# Side-chain swaps in a nanobody against an MqsR family toxin

The target is a type II toxin-antitoxin system MqsR family toxin from Megamonas hypermegale.

Target sequence: MSSIDDIEEFLCKVRVLIANNKFRFLKKRKKNMISLALLGLTPEDIPEIIAELRYENYSSGPEDDRDREDKNCIWVFGYQYEEYEIYIKLKITTEELLNISFHIAEYPMKYPHKN

Starting nanobody, numbered sequentially along the chain: DVQLVESGGGLVQAGGSLRLSCAASGFTFSTYLMYWGRQAPGKGREWVSGILGDDDATAYASSVKGRFTISRDNAKNTLYLQMNNLKPEDTALYYCVKSQSSSLAQPVRSPSSLYWGQGTQVTVSS

Predicted starting complex, target first:
């Protein structure tokens, strides 16, 4: 579990990457595109939502990316959008912010710093 | 020792301007990501704007975009925030922050400590 300071530093990097057009959304994941359709959103809407994440939205991370030999790089956030809770998974690579998951949460999420 | 000293705050009428400065010492200023945060009474901390050291890329919170401009002078080890068209909701203690990493690609590590200045008060009257 990361401290508020660690989360805020990560989110600062996220915002700078988004503002400088260094953002990629993983469209090939069906769950992502199905959720966007249900939410009435397009991929072009995603960066604005991610740039507004706060430490209260933090759920877990950093964790290892098991599909790649990248350590301590996976961060998970939850975001309330209308009646839905959105599961957001992010990774900062050497060149960009990668949004791996952006879909309706299948189970209630935990928020360690939201009380 | 890392020191960050903010100045330039004050009382100003809505629509006015202020320029905040953050004098930095105790580290290689030019290589670090720096940002401004603010905190209004009874509210949580809010990120305002950030700037990279090595390519001057910037970002702004939506609430201040188009009104505030972050900049840095690496020769003077100073971070700036130009605030124009100020509104009563901009009233807050403003503080500068040195990030723990000089690269966007570096993972955030524990134990990390951000270094914070004491802050400078900005009060915007209607």
């Amino acid at each position: 579990m990361s401290s508020i300071d660690d989360i805020e530093e990560f989110l600062c990097k996220v915002r700078v990457l988004i503002a400088n057009n260094k953002f990629r959304f993983l469209k090939k994941r069906k769950k992502n595109m199905i959720s966007l359709a249900l939410l009435g959103l397009t991929p072009e809407d995603i960066p604005e939502i991610i740039a507004e994440l706060r430490y209260e939205n933090y759920s877990s991370g950093p964790e290892d990316d098991r599909d790649r030999e990248d350590k301590n790089c996976i961060w998970v956030f939850g975001y309330q959008y209308e009646e839905y809770e959105i599961y957001i998974k992010l990774k900062i690579t050497t060149e960009e912010l990668l949004n791996i998951s952006f879909h309706i949460a299948e189970y209630p999420m935990k928020y360690p710093h939201k009380n | 020792d890392v020191q960050l000293v903010e100045s330039g705050g004050g009382l100003v009428q809505a629509g006015g301007s202020l320029r905040l400065s953050c004098a930095a010492s105790g580290f290689t200023f030019s290589t670090y990501l720096m940002y401004w945060g603010r905190q209004a009474p009874g509210k949580g901390r809010e990120w305002v704007s950030g700037i990279l050291g090595d390519d001057d890329a910037t970002a702004y919170a939506s609430s201040v975009k188009g009104r505030f401009t972050i900049s840095r002078d690496n020769a003077k080890n100073t971070l700036y925030l130009q605030m124009n068209n100020l509104k009563p909701e901009d009233t807050a203690l403003y503080y500068c922050v040195k990030s723990q990493s000089s690269s966007l690609a570096q993972p955030v590590r524990s134990p990390s400590s951000l270094y914070w200045g004491q802050g400078t008060q900005v009060t915007v009257s209607s």

All structures and binding effects are a model's predictions, presumably reasonable but not measured.

## CDR3 and the target helix

The first variant combines S101H, L104F and A105S in CDR3. Ser101 hydrogen-bonds to target Lys13, Leu104 packs against target Lys13 and Leu17, and Ala105 rests on target Thr94. Following these swaps, predicted binding is greatly reduced. No reliable pose emerges, so the cause cannot be traced, and the starting design remains the parent.

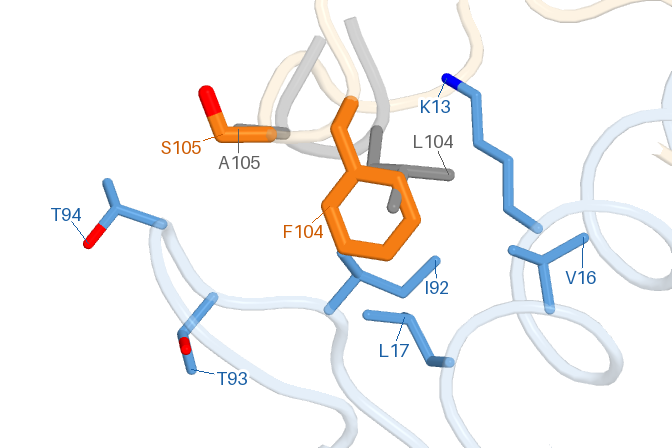
L104F and A105S near target Lys13, Leu17 and Thr94, with old side chains gray, new ones orange and target residues blue. Dashes in these pictures mark polar contacts in a single prediction; the text follows the consensus of the predictions, so the two can differ.

Q100R replaces a glutamine that packs on target Glu9 and bonds to it through the backbone. This variant is predicted to be about as good a binder as the parent and is not kept. Arg100 adds salt bridges to target Asp6 and Glu9, but losses elsewhere, including a backbone bond from binder Arg45 to target Arg54, may offset them.

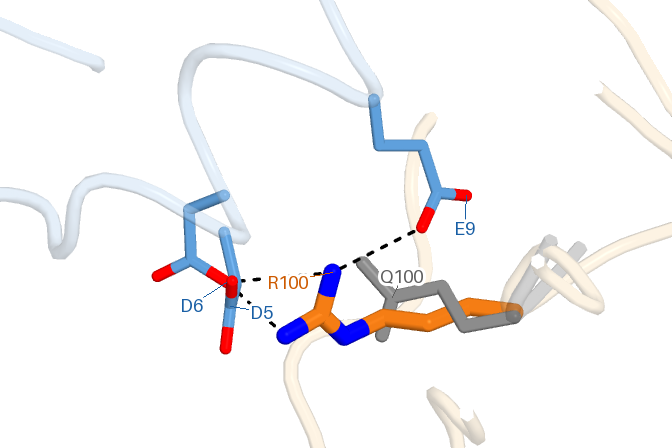
Q100R beside target Asp5, Asp6 and Glu9.

S99L and S113G replace two serines, the first lying against target Glu9 and the second without a steady contact. The modelled complex binds more tightly, and this variant becomes the parent. Leu99 reaches across target Glu9, Cys12 and Lys13, plausibly burying more of the helix. Gly113 only grazes target Asp5, but its flexibility may help binder Leu114 form a new backbone bond to that residue. Neither swap is tested alone.

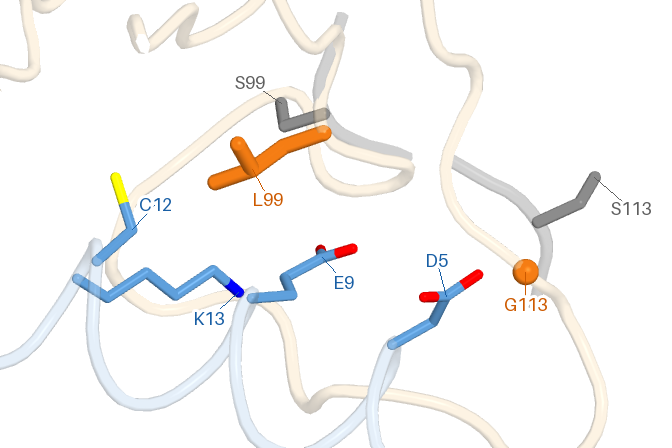
S99L and S113G with target Asp5, Glu9, Cys12 and Lys13.

Next, L52S in CDR2 joins A105T and Q106Y. Leu52 packs on target Val16, Ala105 on target Thr94, and the Gln106 backbone bonds to target Lys13. The predicted outcome is a gain in binding, and all three swaps are carried forward. Ser52 gives up its contact, and Tyr106 keeps the backbone bond. Thr105 hydrogen-bonds to the backbone of target Thr94 and packs on Thr94 and Glu95. A hydroxyl paired with a methyl suits this polar loop, though the credit cannot be divided.

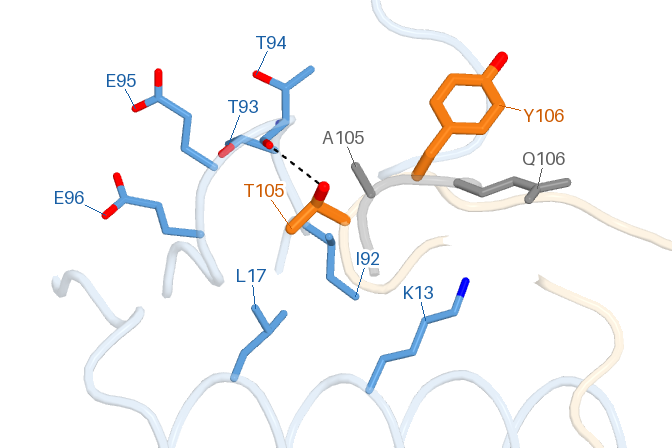
A105T and Q106Y with target Lys13, Thr94 and Glu95.

## The CDR3 leucines and their neighbors

L99E and L104F alter Leu99, which covers target Glu9 and Cys12, and Leu104, which covers target Lys13, Val16 and Leu17. Following these swaps, computed binding drops sharply, and the parent stays. The pose is uncertain, but Glu99 could be repelled by target Glu9, and the phenyl ring may fit poorly.

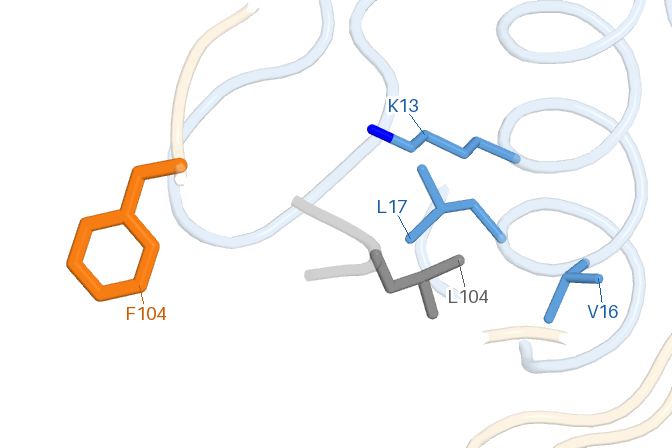
L104F, laid onto the parent's pose, against target Lys13, Val16 and Leu17.

Q100R is now paired with L114G. Gln100 makes a backbone bond to target Glu9, while Leu114 makes one to target Asp5 and packs on Asp5 and Glu9. The variant is a worse predicted binder and is dropped. Arg100 forms its salt bridges again, but Gly114 has no lasting contact. Since Q100R alone was neutral in an earlier parent, losing the leucine is the likelier cause.

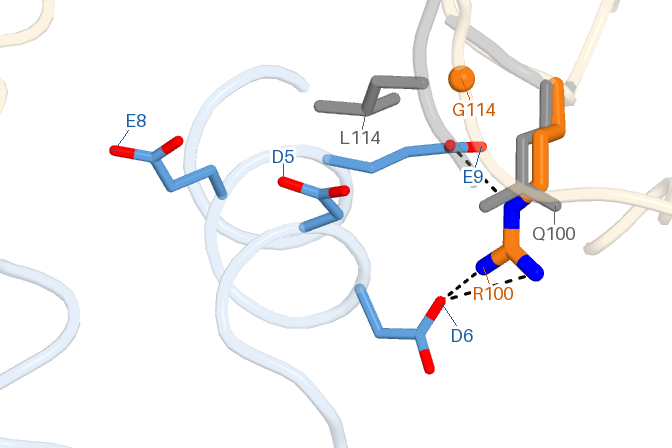
Q100R and L114G with target Asp5, Asp6 and Glu9.

L99S, G113A and L114A affect the leucine over target Glu9 and Cys12, the glycine near target Asp5, and the leucine over target Asp5 and Glu9. The complex is expected to bind less tightly, so the parent is retained. Ser99 only brushes target Glu9, and neither alanine holds a contact. Short side chains probably leave this stretch of helix exposed.

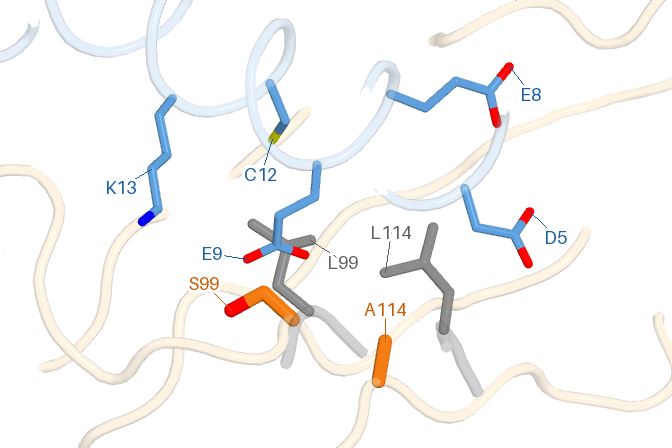
L99S and L114A with target Asp5, Glu9 and Cys12.

R109Y and L114E change an arginine that skims target Asn72 and the leucine on target Asp5 and Glu9. The computed outcome is a large loss of binding, and neither swap is kept. No dependable pose is found, although a carboxylate at 114 would presumably be repelled by target Asp5, Glu8 and Glu9.

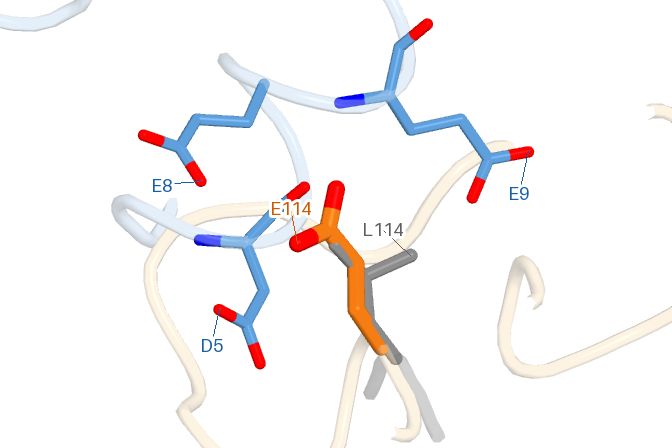
L114E, laid onto the parent's pose, near target Asp5, Glu8 and Glu9.

## CDR1 together with CDR3

Y35G in CDR1 is combined with Q100L and P107V. Tyr35 hydrogen-bonds to target Glu8 and packs on Cys12, the Gln100 backbone bonds to target Glu9, and Pro107 lightly touches target Lys13 and Asn72. Following these swaps, predicted binding is much weaker, and the variant is discarded. The model cannot place it with confidence. Removing the tyrosine may leave a cavity, and losing the proline may loosen CDR3.

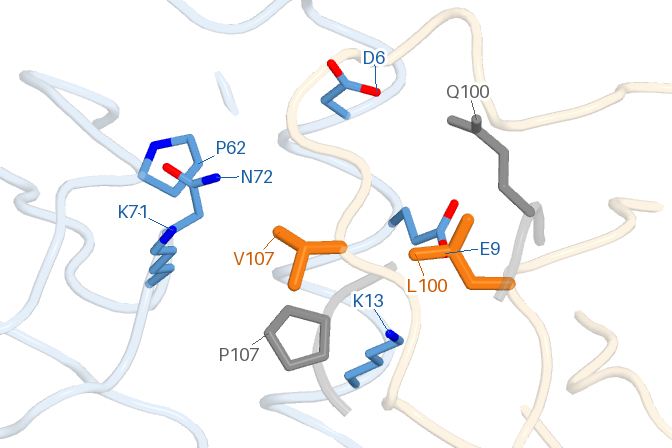
P107V and Q100L, laid onto the parent's pose, near target Glu9, Lys13 and Asn72.

L33R, L99P and L104F replace three leucines: Leu33 at the edge of target Lys13, Leu99 on target Glu9 and Cys12, and Leu104 on target Lys13, Val16 and Leu17. The variant is modelled as a far worse binder, with no settled pose, and the parent stands. Arg33 would bring like charge toward target Lys13, and Pro99 could distort the loop, but any of the three might be responsible.

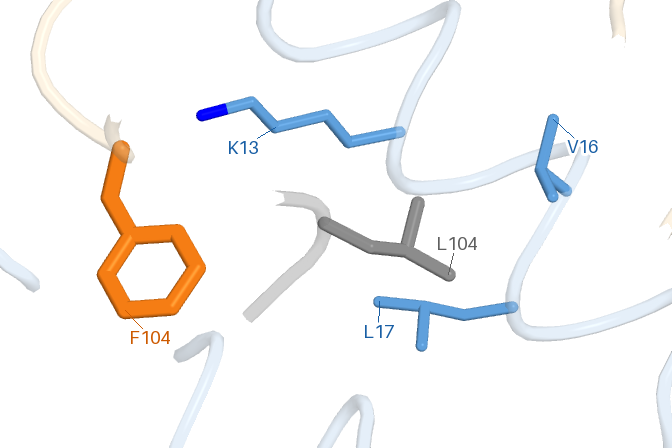
L104F, laid onto the parent's pose, beside target Lys13, Val16 and Leu17.

Y35F, S103T and L104D act on the tyrosine bonded to target Glu8, a serine whose backbone bonds to target Lys13, and the leucine over target Val16 and Leu17. The complex is predicted to bind far less tightly, and the swaps are rejected. The pose is again unreliable. Phe35 lacks a hydroxyl, and Asp104 would set a charge against nonpolar side chains, which is probably costly.

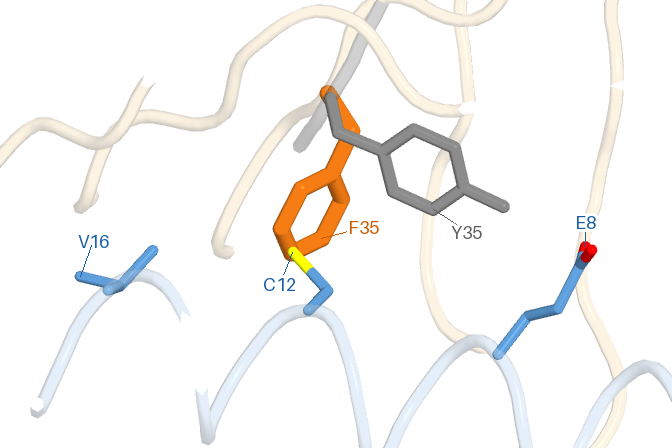
Y35F, laid onto the parent's pose, with target Glu8, Cys12 and Val16.

## Central CDR3

L99F enlarges the side chain on target Glu9 and Cys12, while L104A trims the one on target Lys13, Val16 and Leu17. The expected outcome is a severe loss of binding, leaving the parent in place. Without a credible pose, crowding at 99 and a gap at 104 are both possible explanations.

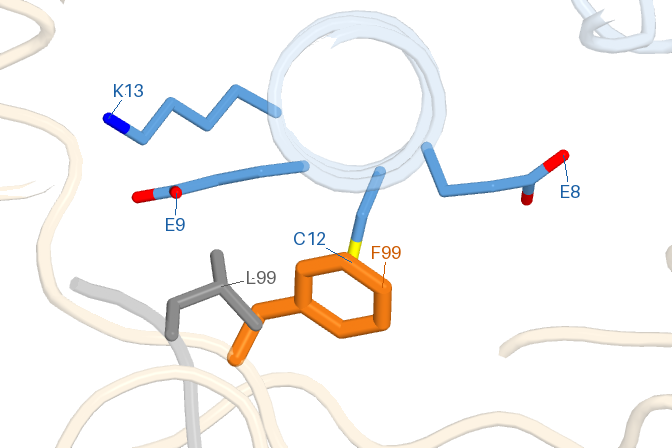
L99F near target Glu8, Glu9, Cys12 and Lys13.

V108P replaces a valine in only marginal contact with target Glu9 and Lys13. Following this swap, predicted binding is enhanced, and the variant becomes the parent. Pro108 is just as peripheral, and binder Ser103 loses its backbone bond to target Lys13, so the contacts do not explain the gain. A second proline next to Pro107 may stiffen the loop in a useful shape.

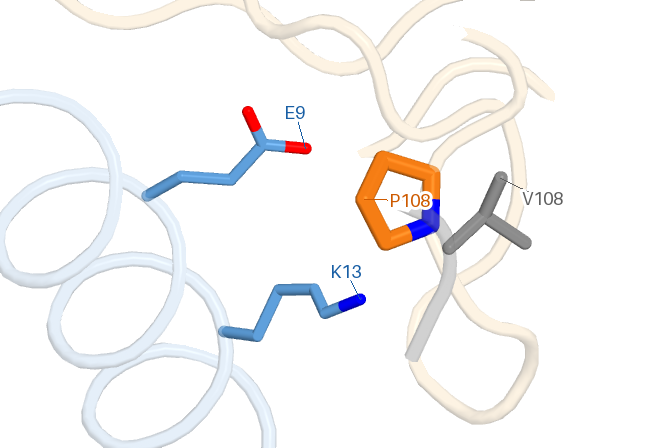
V108P beside target Glu9 and Lys13.

L99G and Q100R change the leucine on target Glu9 and Cys12 and the adjacent glutamine, backbone-bonded to target Glu9. This variant is a worse computed binder and is not adopted. Arg100 again pairs with target Asp6 and Glu9, but Gly99 scarcely meets the helix. Binder Ser101 and Tyr106 lose their bonds to target Glu9 and Lys13, respectively, which suggests that Leu99 also helps position the loop.

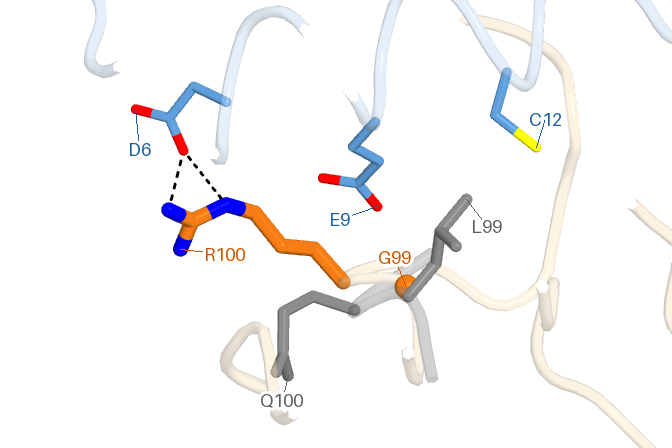
Q100R and L99G with target Asp6, Glu9 and Cys12.

L99S, L104Y and Y106F alter both leucines lying along target Glu9 to Leu17, plus the tyrosine whose backbone bonds to target Lys13. The modelled complex binds much less tightly, and the parent is unchanged. No trustworthy pose results. Like the other variants lacking Leu104, this one may have lost a close fit to target Val16 and Leu17.

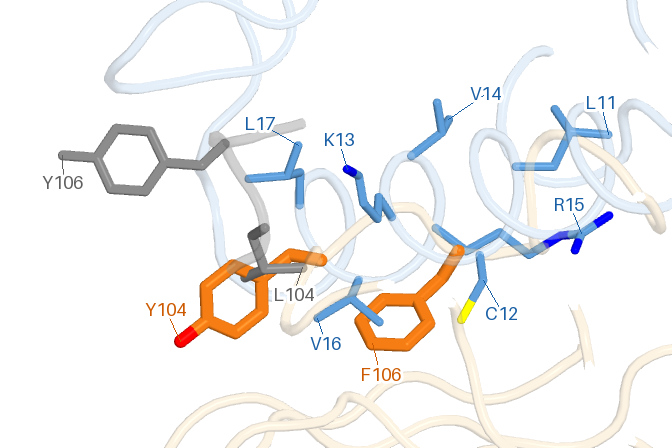
L104Y and Y106F, laid onto the parent's pose, near target Lys13, Val16 and Leu17.

## Edges of the interface

L33F, Y106W and G113E replace Leu33, which grazes target Lys13, Tyr106, backbone-bonded to that lysine, and Gly113, which grazes target Asp5. The predicted outcome is a loss of binding, and the variant is set aside. Phe33 packs on target Lys13 and Val16, and Trp106 reaches target Phe10, Trp75 and Ile92 and bonds to the Asn72 backbone. However, the bond from position 106 to target Lys13 disappears, as does that from binder Thr105 to target Thr94. The indole may displace the loop, and Glu113 brings like charge near target Asp5.

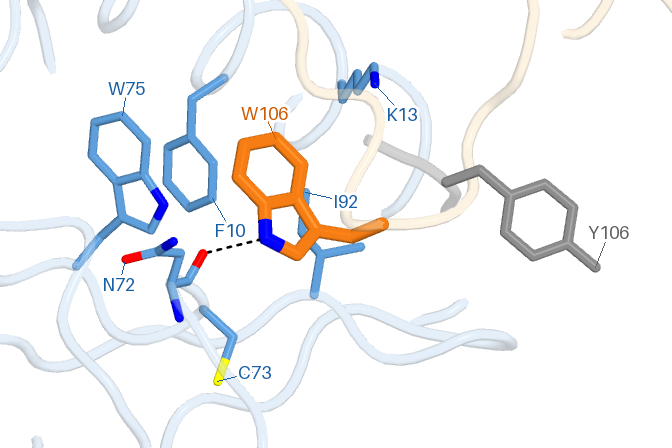
Y106W among target Phe10, Lys13, Asn72, Trp75 and Ile92.

L33M, G113L and L114P change the same two lightly engaged residues at 33 and 113, along with the leucine that packs on and bonds to target Asp5. Following these swaps, computed binding is greatly reduced, and the parent is kept. Met33 packs on target Lys13, while Leu113 finds no steady partner. Pro114 still rests on target Asp5 but loses the backbone bond, plausibly because proline has no amide hydrogen.

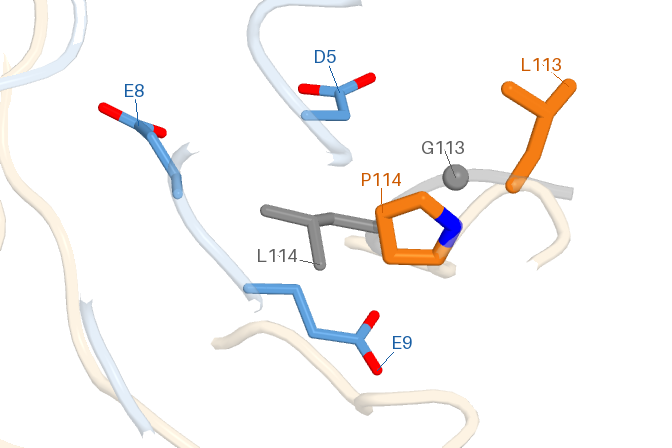
L114P and G113L near target Asp5, Glu8 and Glu9.

## The interface as a whole

The best design carries L52S, S99L, A105T, Q106Y, V108P and S113G. It has a confidently modelled interface and is predicted to bind far better than the start.

Final sequence: DVQLVESGGGLVQAGGSLRLSCAASGFTFSTYLMYWGRQAPGKGREWVSGISGDDDATAYASSVKGRFTISRDNAKNTLYLQMNNLKPEDTALYYCVKLQSSSLTYPPRSPSGLYWGQGTQVTVSS

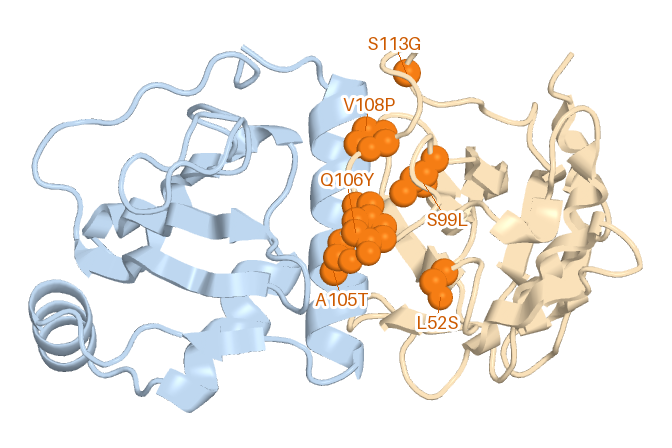
The final complex, with the target pale blue, the binder pale orange and side chains that differ from the start as orange spheres.

The predictions favor a binder that covers the target helix with medium-sized aliphatic side chains: Leu114 on target Asp5, Leu99 on target Glu9 and Cys12, and Leu104 on target Lys13, Val16 and Leu17. Every variant replacing Leu104 fares far worse, although it is never changed alone. Binder Tyr35, Trp47 and Ala59 extend the cover over target Cys12, Arg15 and Val16.

Around this core, the model favors small hydroxyl side chains, with Ser101 bonding to target Glu9 and Lys13 and Thr105 to the target Thr94 backbone. It also favors proline at 108 and a loop that preserves the backbone bonds from binder positions 100, 106 and 114.

The swaps to avoid, judged mostly from combinations, are those that shrink the three leucines, put aromatic rings at 99 or 104, strip down Tyr35, or bring acidic groups toward target Asp5, Glu8 and Glu9. Extra contacts alone, such as the salt bridges of Arg100, bring no predicted gain.